The target is a 3D domain-containing protein from Verrucomicrobiota.

Target sequence: MRTTAYTHSEGSGCHNALGEYLSGRHVMSAASDWSLFPLGTRFRIADTNEEYVIDDYGIALIGTDTIDLYKPSRLEMKQWGVRHVDIDILQWGSEEQSLKVLAPRCKHRCVQKMVASLQQKKTQGKKELLASLDSKKPQPKKKT

Starting nanobody (VHH), numbered sequentially along its chain: EVQLVESGGGLVQAGGSLRLSCVASGITFGDNVTAWYRQPPGNERDWVATIFGGSTSYADSVKGRFTVSRDNAKNTLYLQMNSLEPEDTATYYCWDGYYDIWGQGTLVTVSS

The two are predicted to dock like this:
């Protein structure tokens, strides 16, 4: 996965999309396009063994597969830079919770597209589950 | 064919009320994220109100004056607009968030 880093001195300060404090340790905060990595998705970076949770989004991330990693300082943000890393998905987040958070925030065209993708993904997942009587259900593991 | 058709716009005096309707065909609104937007003359399209399942939300400029609702039996999204102000003058658009589609719009003019 392509990853970047951000810190609390950028954008909306030290709070995530839920109004909670960003975490720089013990399940760290991350931002994504929620149609790819829904709110609450937990993952681990293979190289660092650090664990993250998707608890934020950014307009610049929508339509990309980039994950933005919260770092508690500008130094750590700069040291991370831009990296392609392998990740292990520990738990997928919730499309439903993602939609509940995004529904009142559809001002930007990019957010409108993310909402549409989330709703379509949720419907497609139901169809695949119902159709998978003889099929193994895949557990997705992402590699960058 | 998927379509959204708005109606109920017109000329109204300040302090008046209007109810806008958006009828969907080719889809069912159901519990989809659906919303009203407006575009004032010469300005960008602004968000007005959203309904998702049973939850509603509003732009600060319309809170307490506008009410969004949905009648799934009629496959219709509504916007009740009360205490209208000249600043509410705009073309109002219905948006369906599942298909990411827009209606043609209905013009609301609020005179002083």
């Amino acid at each position: 996965m392509r990853t970047t880093a951000y810190t609390h001195s950028e954008g909306s300060g030290c709070h995530n999309a839920l109004g909670e404090y960003l975490s720089g340790r013990h399940v760290m905060s991350a931002a994504s396009d929620w149609s790819l990595f829904p709110l609450g998705t937990r993952f681990r970076i293979a190289d660092t063994n650090e664990e993250y949770v998707i608890d934020d989004y950014g307009i610049a991330l929508i339509g990309t597969d980039t994950i933005d990693l919260y770092k508690p300082s500008r130094l750590e943000m700069k040291q991370w830079g831009v990296r392609h890393v392998d990740i292990d998905i520990l738990q997928w987040g919730s499309e439903e919770q993602s939609l509940k958070v995004l529904a009142p925030r559809c001002k930007h065209r990019c957010v409108q597209k993310m909402v549409a993708s989330l709703q379509q993904k949720k419907t497609q997942g139901k169809k695949e589950l119902l159709a998978s009587l003889d099929s193994k259900k895949p557990q997705p593991k992402k590699k960058t | 064919e998927v379509q959204l058709v708005e109606s109920g716009g017109g000329l109204v005096q300040a302090g008046g009320s209007l109810r806008l309707s958006c009828v969907a065909s080719g889809i069912t609104f159901g519990d989809n994220v659906t919303a009203w937007y407006r575009q004032p003359p010469g300005n960008e399209r602004d968000w007005v109100a959203t309904i998702f399942g049973g939850s509603t939300s509003y732009a600060d400029s319309v809170k307490g004056r506008f009410t969004v609702s949905r009648d799934n039996a009629k496959n219709t999204l509504y916007l009740q607009m009360n205490s209208l102000e000249p600043e509410d003058t705009a073309t109002y658009y219905c948006w369906d968030g599942y298909y990411d589609i827009w209606g043609q719009g209905t013009l609301v003019t609020v005179s002083s």

All structures and effects on binding here are computed from a model of the interface, and none is measured.

The first mutant changes the binder's Thr50 to Asn, in CDR2, and its predicted affinity comes out behind the starting design's. Threonine rests against the target's Ala103 and hydrogen-bonds to its backbone. Asparagine keeps the packing but loses the bond, probably because its polar atoms sit farther out than threonine's hydroxyl. Thr50 stays.

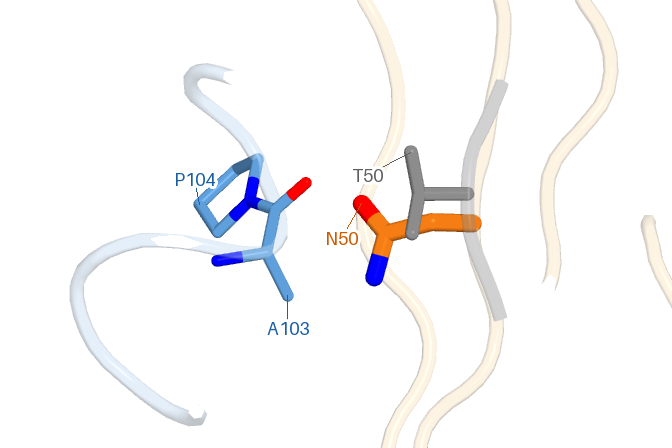
Thr50 to Asn beside the target's Ala103 and Pro104, with the old side chain gray, the new one orange and target residues blue. Dashes in these pictures mark polar contacts in a single prediction; the discussion ignores those that don't recur across predictions.

With the mutation Tyr98 to Leu, in the binder's CDR3, computed affinity is maintained. Both residues pack against the target's Gln119 and Gln120, and both hydrogen-bond to Gln120 through their own backbone. Leucine thus seems to supply what matters without a ring. As it brings no gain, Tyr98 remains.

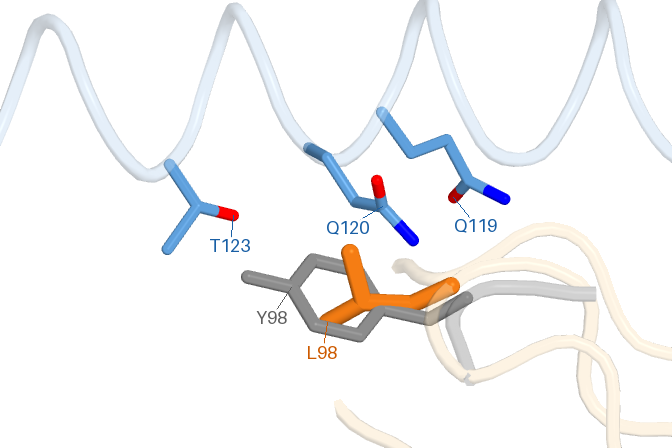
Tyr98 to Leu, with the target's Gln119, Gln120 and Thr123.

The mutant carrying Val33 to Met, in CDR1, is predicted to enhance affinity. Valine lies against the target's Ala103, Val115 and Gln119. Methionine gives up the packing on Gln119, keeps the backbone hydrogen bond to it, and reaches Leu99 as well as Ala103 and Val115. A longer, flexible, nonpolar side chain plausibly covers this hydrophobic patch more fully. This mutant becomes the best design so far.

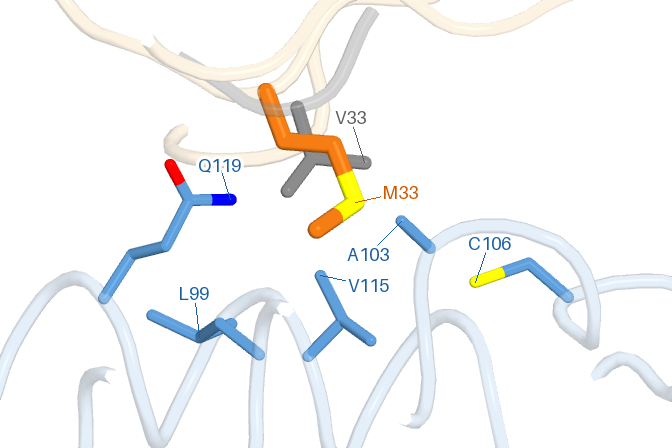
Val33 to Met among the target's Leu99, Ala103, Val115 and Gln119.

Set against that Met33 design, Tyr98 to His comes out even in predicted affinity. Tyrosine here touches the target's Gln119, Gln120 and Thr123, and histidine reproduces this, along with the backbone bond to Gln120. These polar, exposed neighbors appear to accept a smaller, more polar ring just as readily. The mutation is not carried forward.

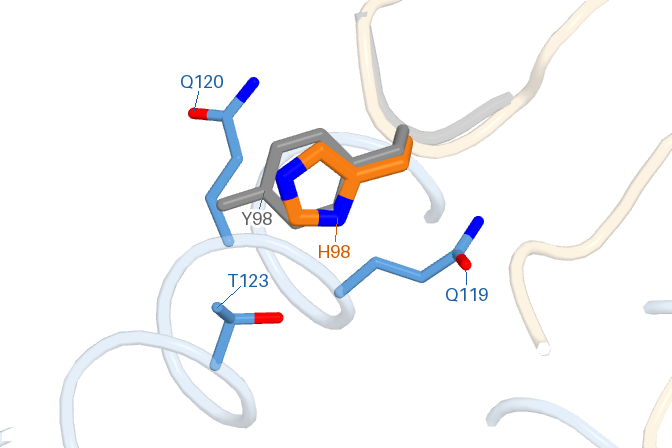
Tyr98 to His, with the target's Gln119, Gln120 and Thr123.

Following Phe52 to Met, in CDR2, modelled affinity decreases sharply. The phenylalanine ring lies across the target's Glu96, Leu99 and Lys100, whereas methionine touches only Leu99 and Lys100. Even charged residues such as glutamate and lysine have nonpolar stems, and a broad, rigid ring probably covers them better than a thin, flexible chain.

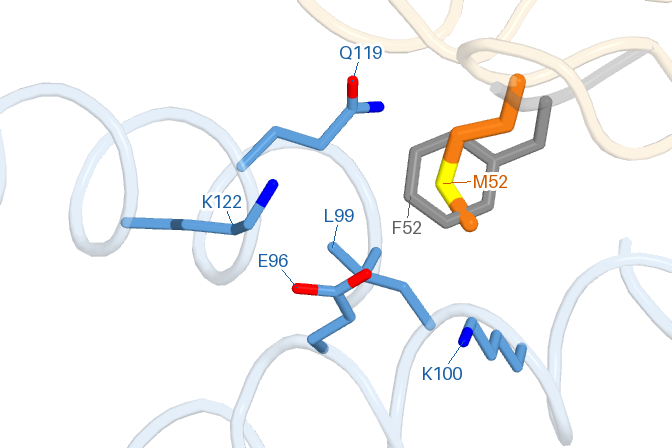
Phe52 to Met, facing the target's Glu96, Leu99 and Lys100.

The Phe52 to Thr mutant is also classed as strongly affinity-reducing in the prediction. Threonine makes no stable contact with the target, apparently being too short to reach the helix that the ring rests on. The binder's Met33 also loses its packing on the target's Val115, which suggests that position 52 helps seat other parts of the interface.

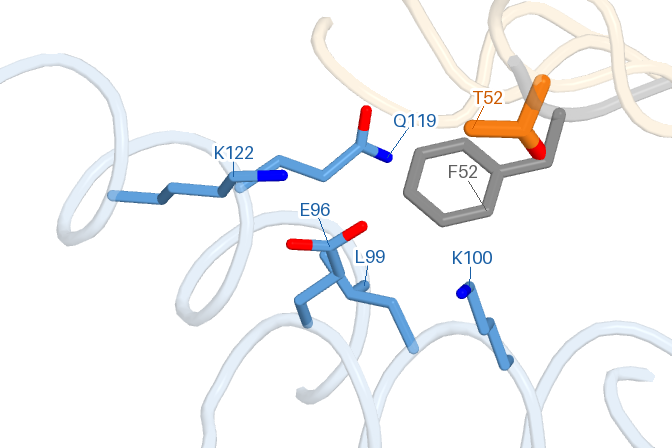
Phe52 to Thr, facing the target's Glu96, Leu99 and Lys100.

Gly97 to Ala, in CDR3, falls behind the best design so far in expected affinity. Glycine's backbone hydrogen-bonds to the target's Gln119 and to the backbone of Ala116. Alanine loses these bonds and only grazes Val115, Ala116 and Gln119, although the binder's Asp100 picks up a contact with Ala116. The added methyl group may hinder the loop's close approach while offering no hydrogen bond in return. Gly97 is retained.

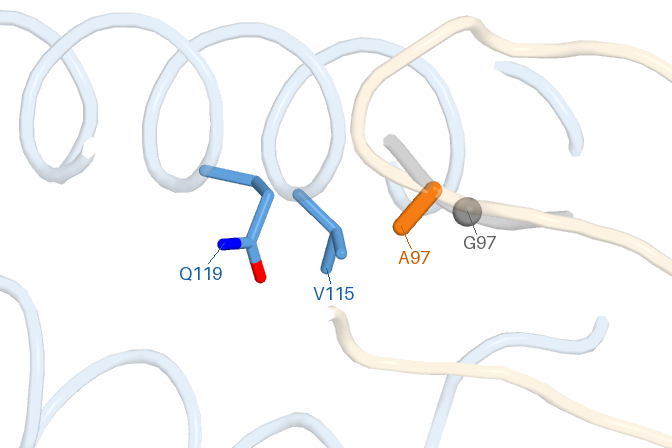
Gly97 to Ala, near the target's Val115 and Gln119.

With Phe52 to Leu, predicted affinity decreases, though less steeply than with methionine or threonine. Leucine holds on to the target's Leu99 and Lys100 but misses Glu96. Hydrophobicity alone therefore seems insufficient to replace the ring. Methionine touches the same residues, so the contacts do not explain why leucine fares better than it does.

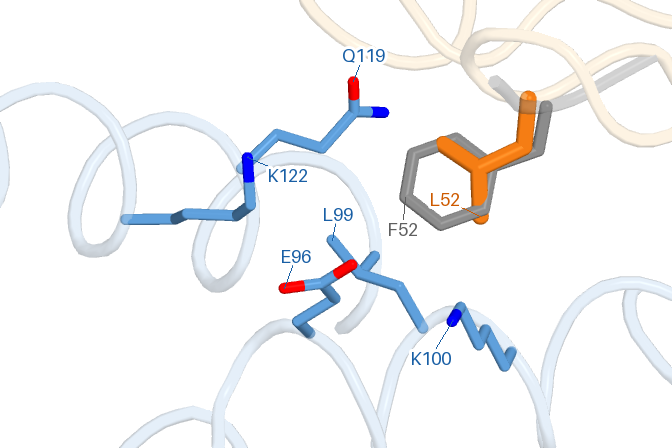
Phe52 to Leu, facing the target's Glu96, Leu99 and Lys100.

The Phe52 to Tyr mutant is computed to be affinity-enhancing. Tyrosine preserves the ring's packing on the target's Glu96, Leu99 and Lys100 and adds hydrogen bonds to Glu96 and Lys122. Its hydroxyl can both donate and accept, which suits a spot flanked by a carboxylate and an amine, and this likely accounts for the gain. The best design so far now carries Met33 and Tyr52.

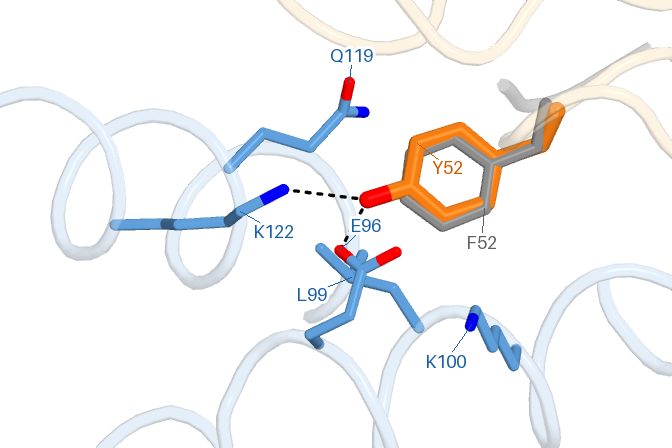
Phe52 to Tyr among the target's Glu96, Leu99, Lys100 and Lys122.

Against this design, the predicted affinity of Gly97 to Trp comes out far behind. Glycine sits close enough to the target's Gln119 to bond to it through the backbone. With tryptophan, the model cannot place the binder reliably, so there are no new contacts to interpret. A likely reason is that the bulky indole has no room against the target helix.

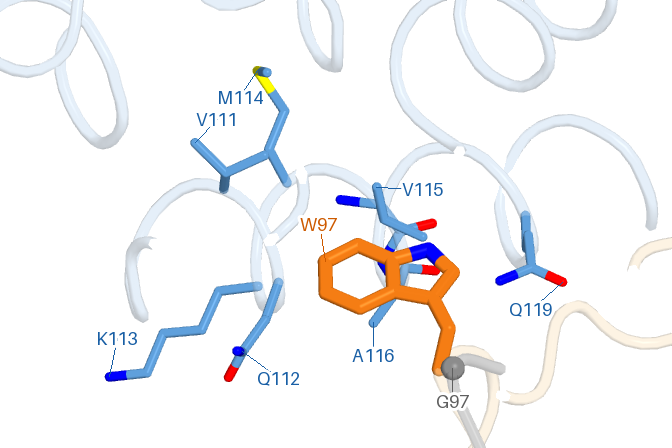
Gly97 to Trp, overlaid on the earlier design's pose beside the target's Gln112, Val115, Ala116 and Gln119.

After Tyr98 to Phe, modelled affinity holds level. Phenylalanine makes the same contacts with the target's Gln119, Gln120 and Thr123 and keeps the backbone bond to Gln120. The hydroxyl that helps at binder position 52 appears dispensable here, presumably because it has no bonding partner. Tyr98 stays.

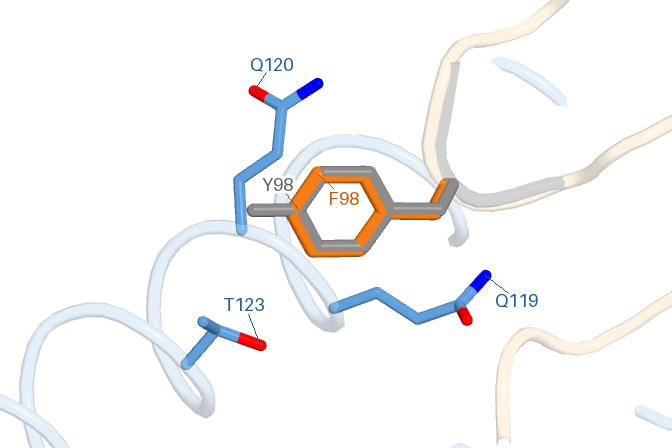
Tyr98 to Phe, with the target's Gln119, Gln120 and Thr123.

The Gly97 to Leu mutant is predicted to reduce affinity greatly. In place of glycine's backbone bond to the target's Gln119, the model again gives no trustworthy arrangement of the complex. The target's Val115 is nearby, but a hydrophobic neighbor is of little use if, as seems likely, there is no space for a branched side chain.

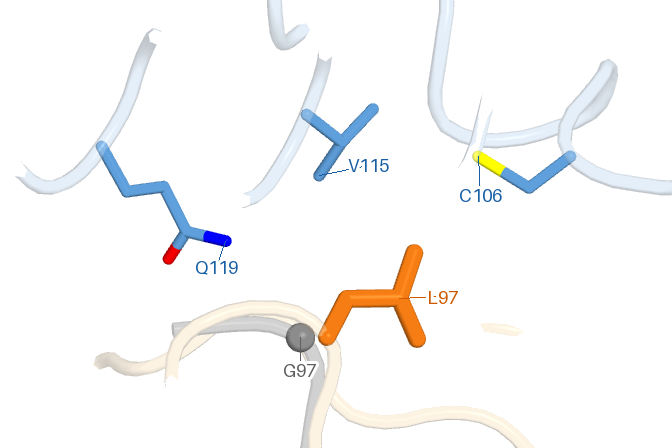
Gly97 to Leu, overlaid on the earlier design's pose near the target's Cys106, Val115 and Gln119.

Thr50 to Tyr trails the best design so far by a wide margin in computed affinity. Like asparagine, tyrosine touches the target's Ala103 but loses the hydrogen bond to its backbone. The binder's Ser57 also parts from the target's Pro104, while the binder's Glu44 and Trp95 gain, respectively, a salt bridge to Lys107 and packing on Cys106. The large ring may be shifting the binder, and the new contacts apparently fail to compensate.

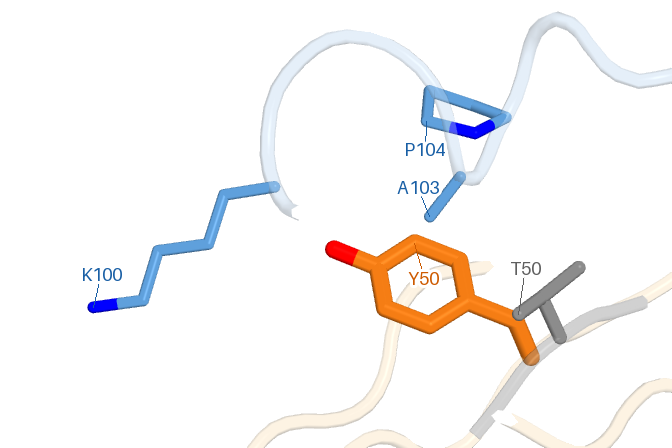
Thr50 to Tyr, beside the target's Lys100, Ala103 and Pro104.

Following Tyr52 to Arg, expected affinity drops steeply. Tyrosine packs on the target's Glu96, Leu99 and Lys100 and bonds to Glu96 and Lys122, whereas the arginine mutant settles into no dependable pose. Arginine could in principle pair with Glu96, but it lacks the ring and would bring a positive charge near the target's Lys100 and Lys122, either of which may contribute.

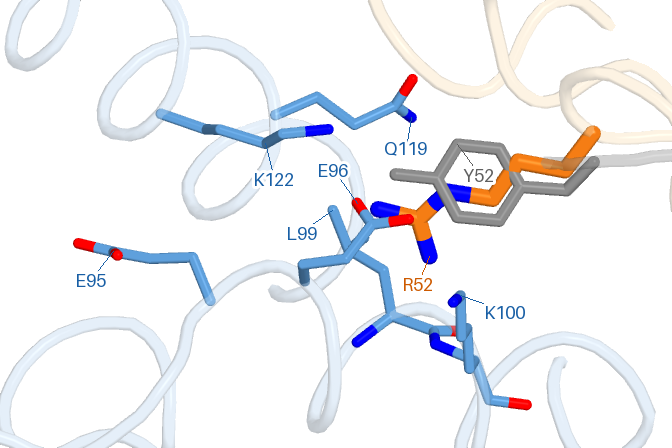
Tyr52 to Arg, overlaid on the earlier design's pose among the target's Glu96, Leu99, Lys100 and Lys122.

The prediction classes Tyr52 to His as strongly affinity-reducing. Histidine still hydrogen-bonds to the target's Glu96 and touches Leu99, but it loses the packing on Glu96 and Lys100 and the bond to Lys122. Elsewhere, the binder's Ser57 leaves the target's Pro104, and its Trp95 meets Cys106. Being aromatic does not seem to be enough, since this smaller, more polar ring covers less of the site.

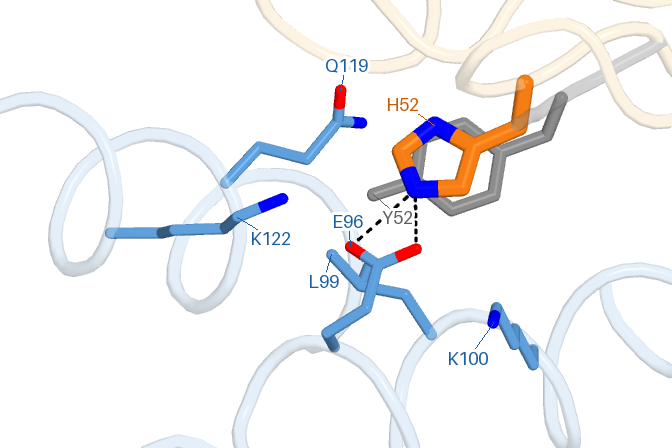
Tyr52 to His among the target's Glu96, Leu99, Lys100 and Lys122.

Gly97 to Ser comes out even with the best design so far in predicted affinity. Serine hydrogen-bonds to the target's Gln119, taking over from glycine's backbone bond. The binder also gains a salt bridge from its Asp31 to Lys122, and packing from its Tyr37 on Gln112 and its Asp100 on Ala116. Serine may succeed where alanine does not because its polar group offsets the cost of a side chain in a tight space. With no net gain, Gly97 is kept.

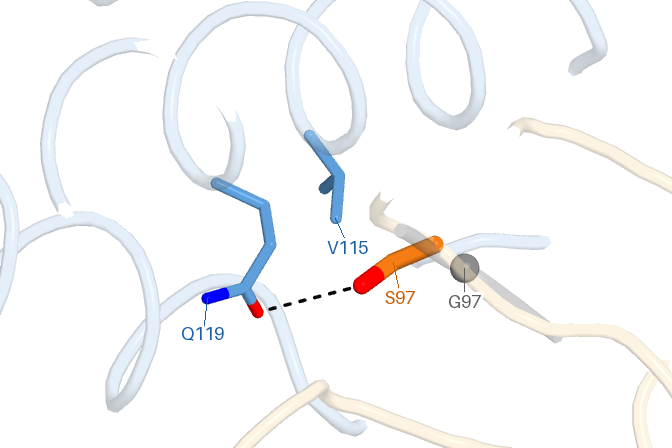
Gly97 to Ser, near the target's Val115 and Gln119.

The best design overall combines Val33 to Met with Phe52 to Tyr. It is predicted to bind far better than the starting nanobody, and its interface is modelled with confidence.

Final sequence: EVQLVESGGGLVQAGGSLRLSCVASGITFGDNMTAWYRQPPGNERDWVATIYGGSTSYADSVKGRFTVSRDNAKNTLYLQMNSLEPEDTATYYCWDGYYDIWGQGTLVTVSS

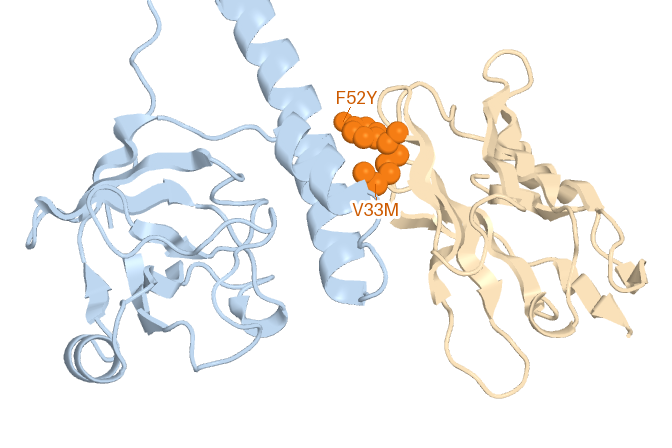
The whole final complex, with the target pale blue, the binder pale orange and the side chains that differ from the start as orange spheres.

For this target, the predictions favor a large aromatic ring at binder position 52, ideally tyrosine, lying across Glu96, Leu99 and Lys100 and bonding to Glu96 and Lys122. Smaller, aliphatic or positively charged replacements all fare worse. At position 33 they favor methionine, long and nonpolar enough to span the target's Leu99, Ala103 and Val115. Position 50 does best with threonine, which bonds to the backbone of Ala103 where asparagine and tyrosine do not.

In CDR3, the predictions favor glycine or serine at position 97, keeping a hydrogen bond to the target's Gln119. Nonpolar side chains are best avoided there, especially bulky ones. Position 98 is permissive, with tyrosine, leucine, histidine and phenylalanine all keeping the backbone bond to Gln120.

The rest of the modelled interface is untested by mutation. The binder's Tyr37 bonds to the backbone of the target's Cys106, its Trp47 and Ser57 rest on Pro104, its Trp95 and Trp102 meet Gln112, and its Asp100 pairs with Arg109. Within that frame, the predictions favor extending nonpolar contact and adding polar groups where partners await them, while preserving the close-range hydrogen bonds at positions 50 and 97.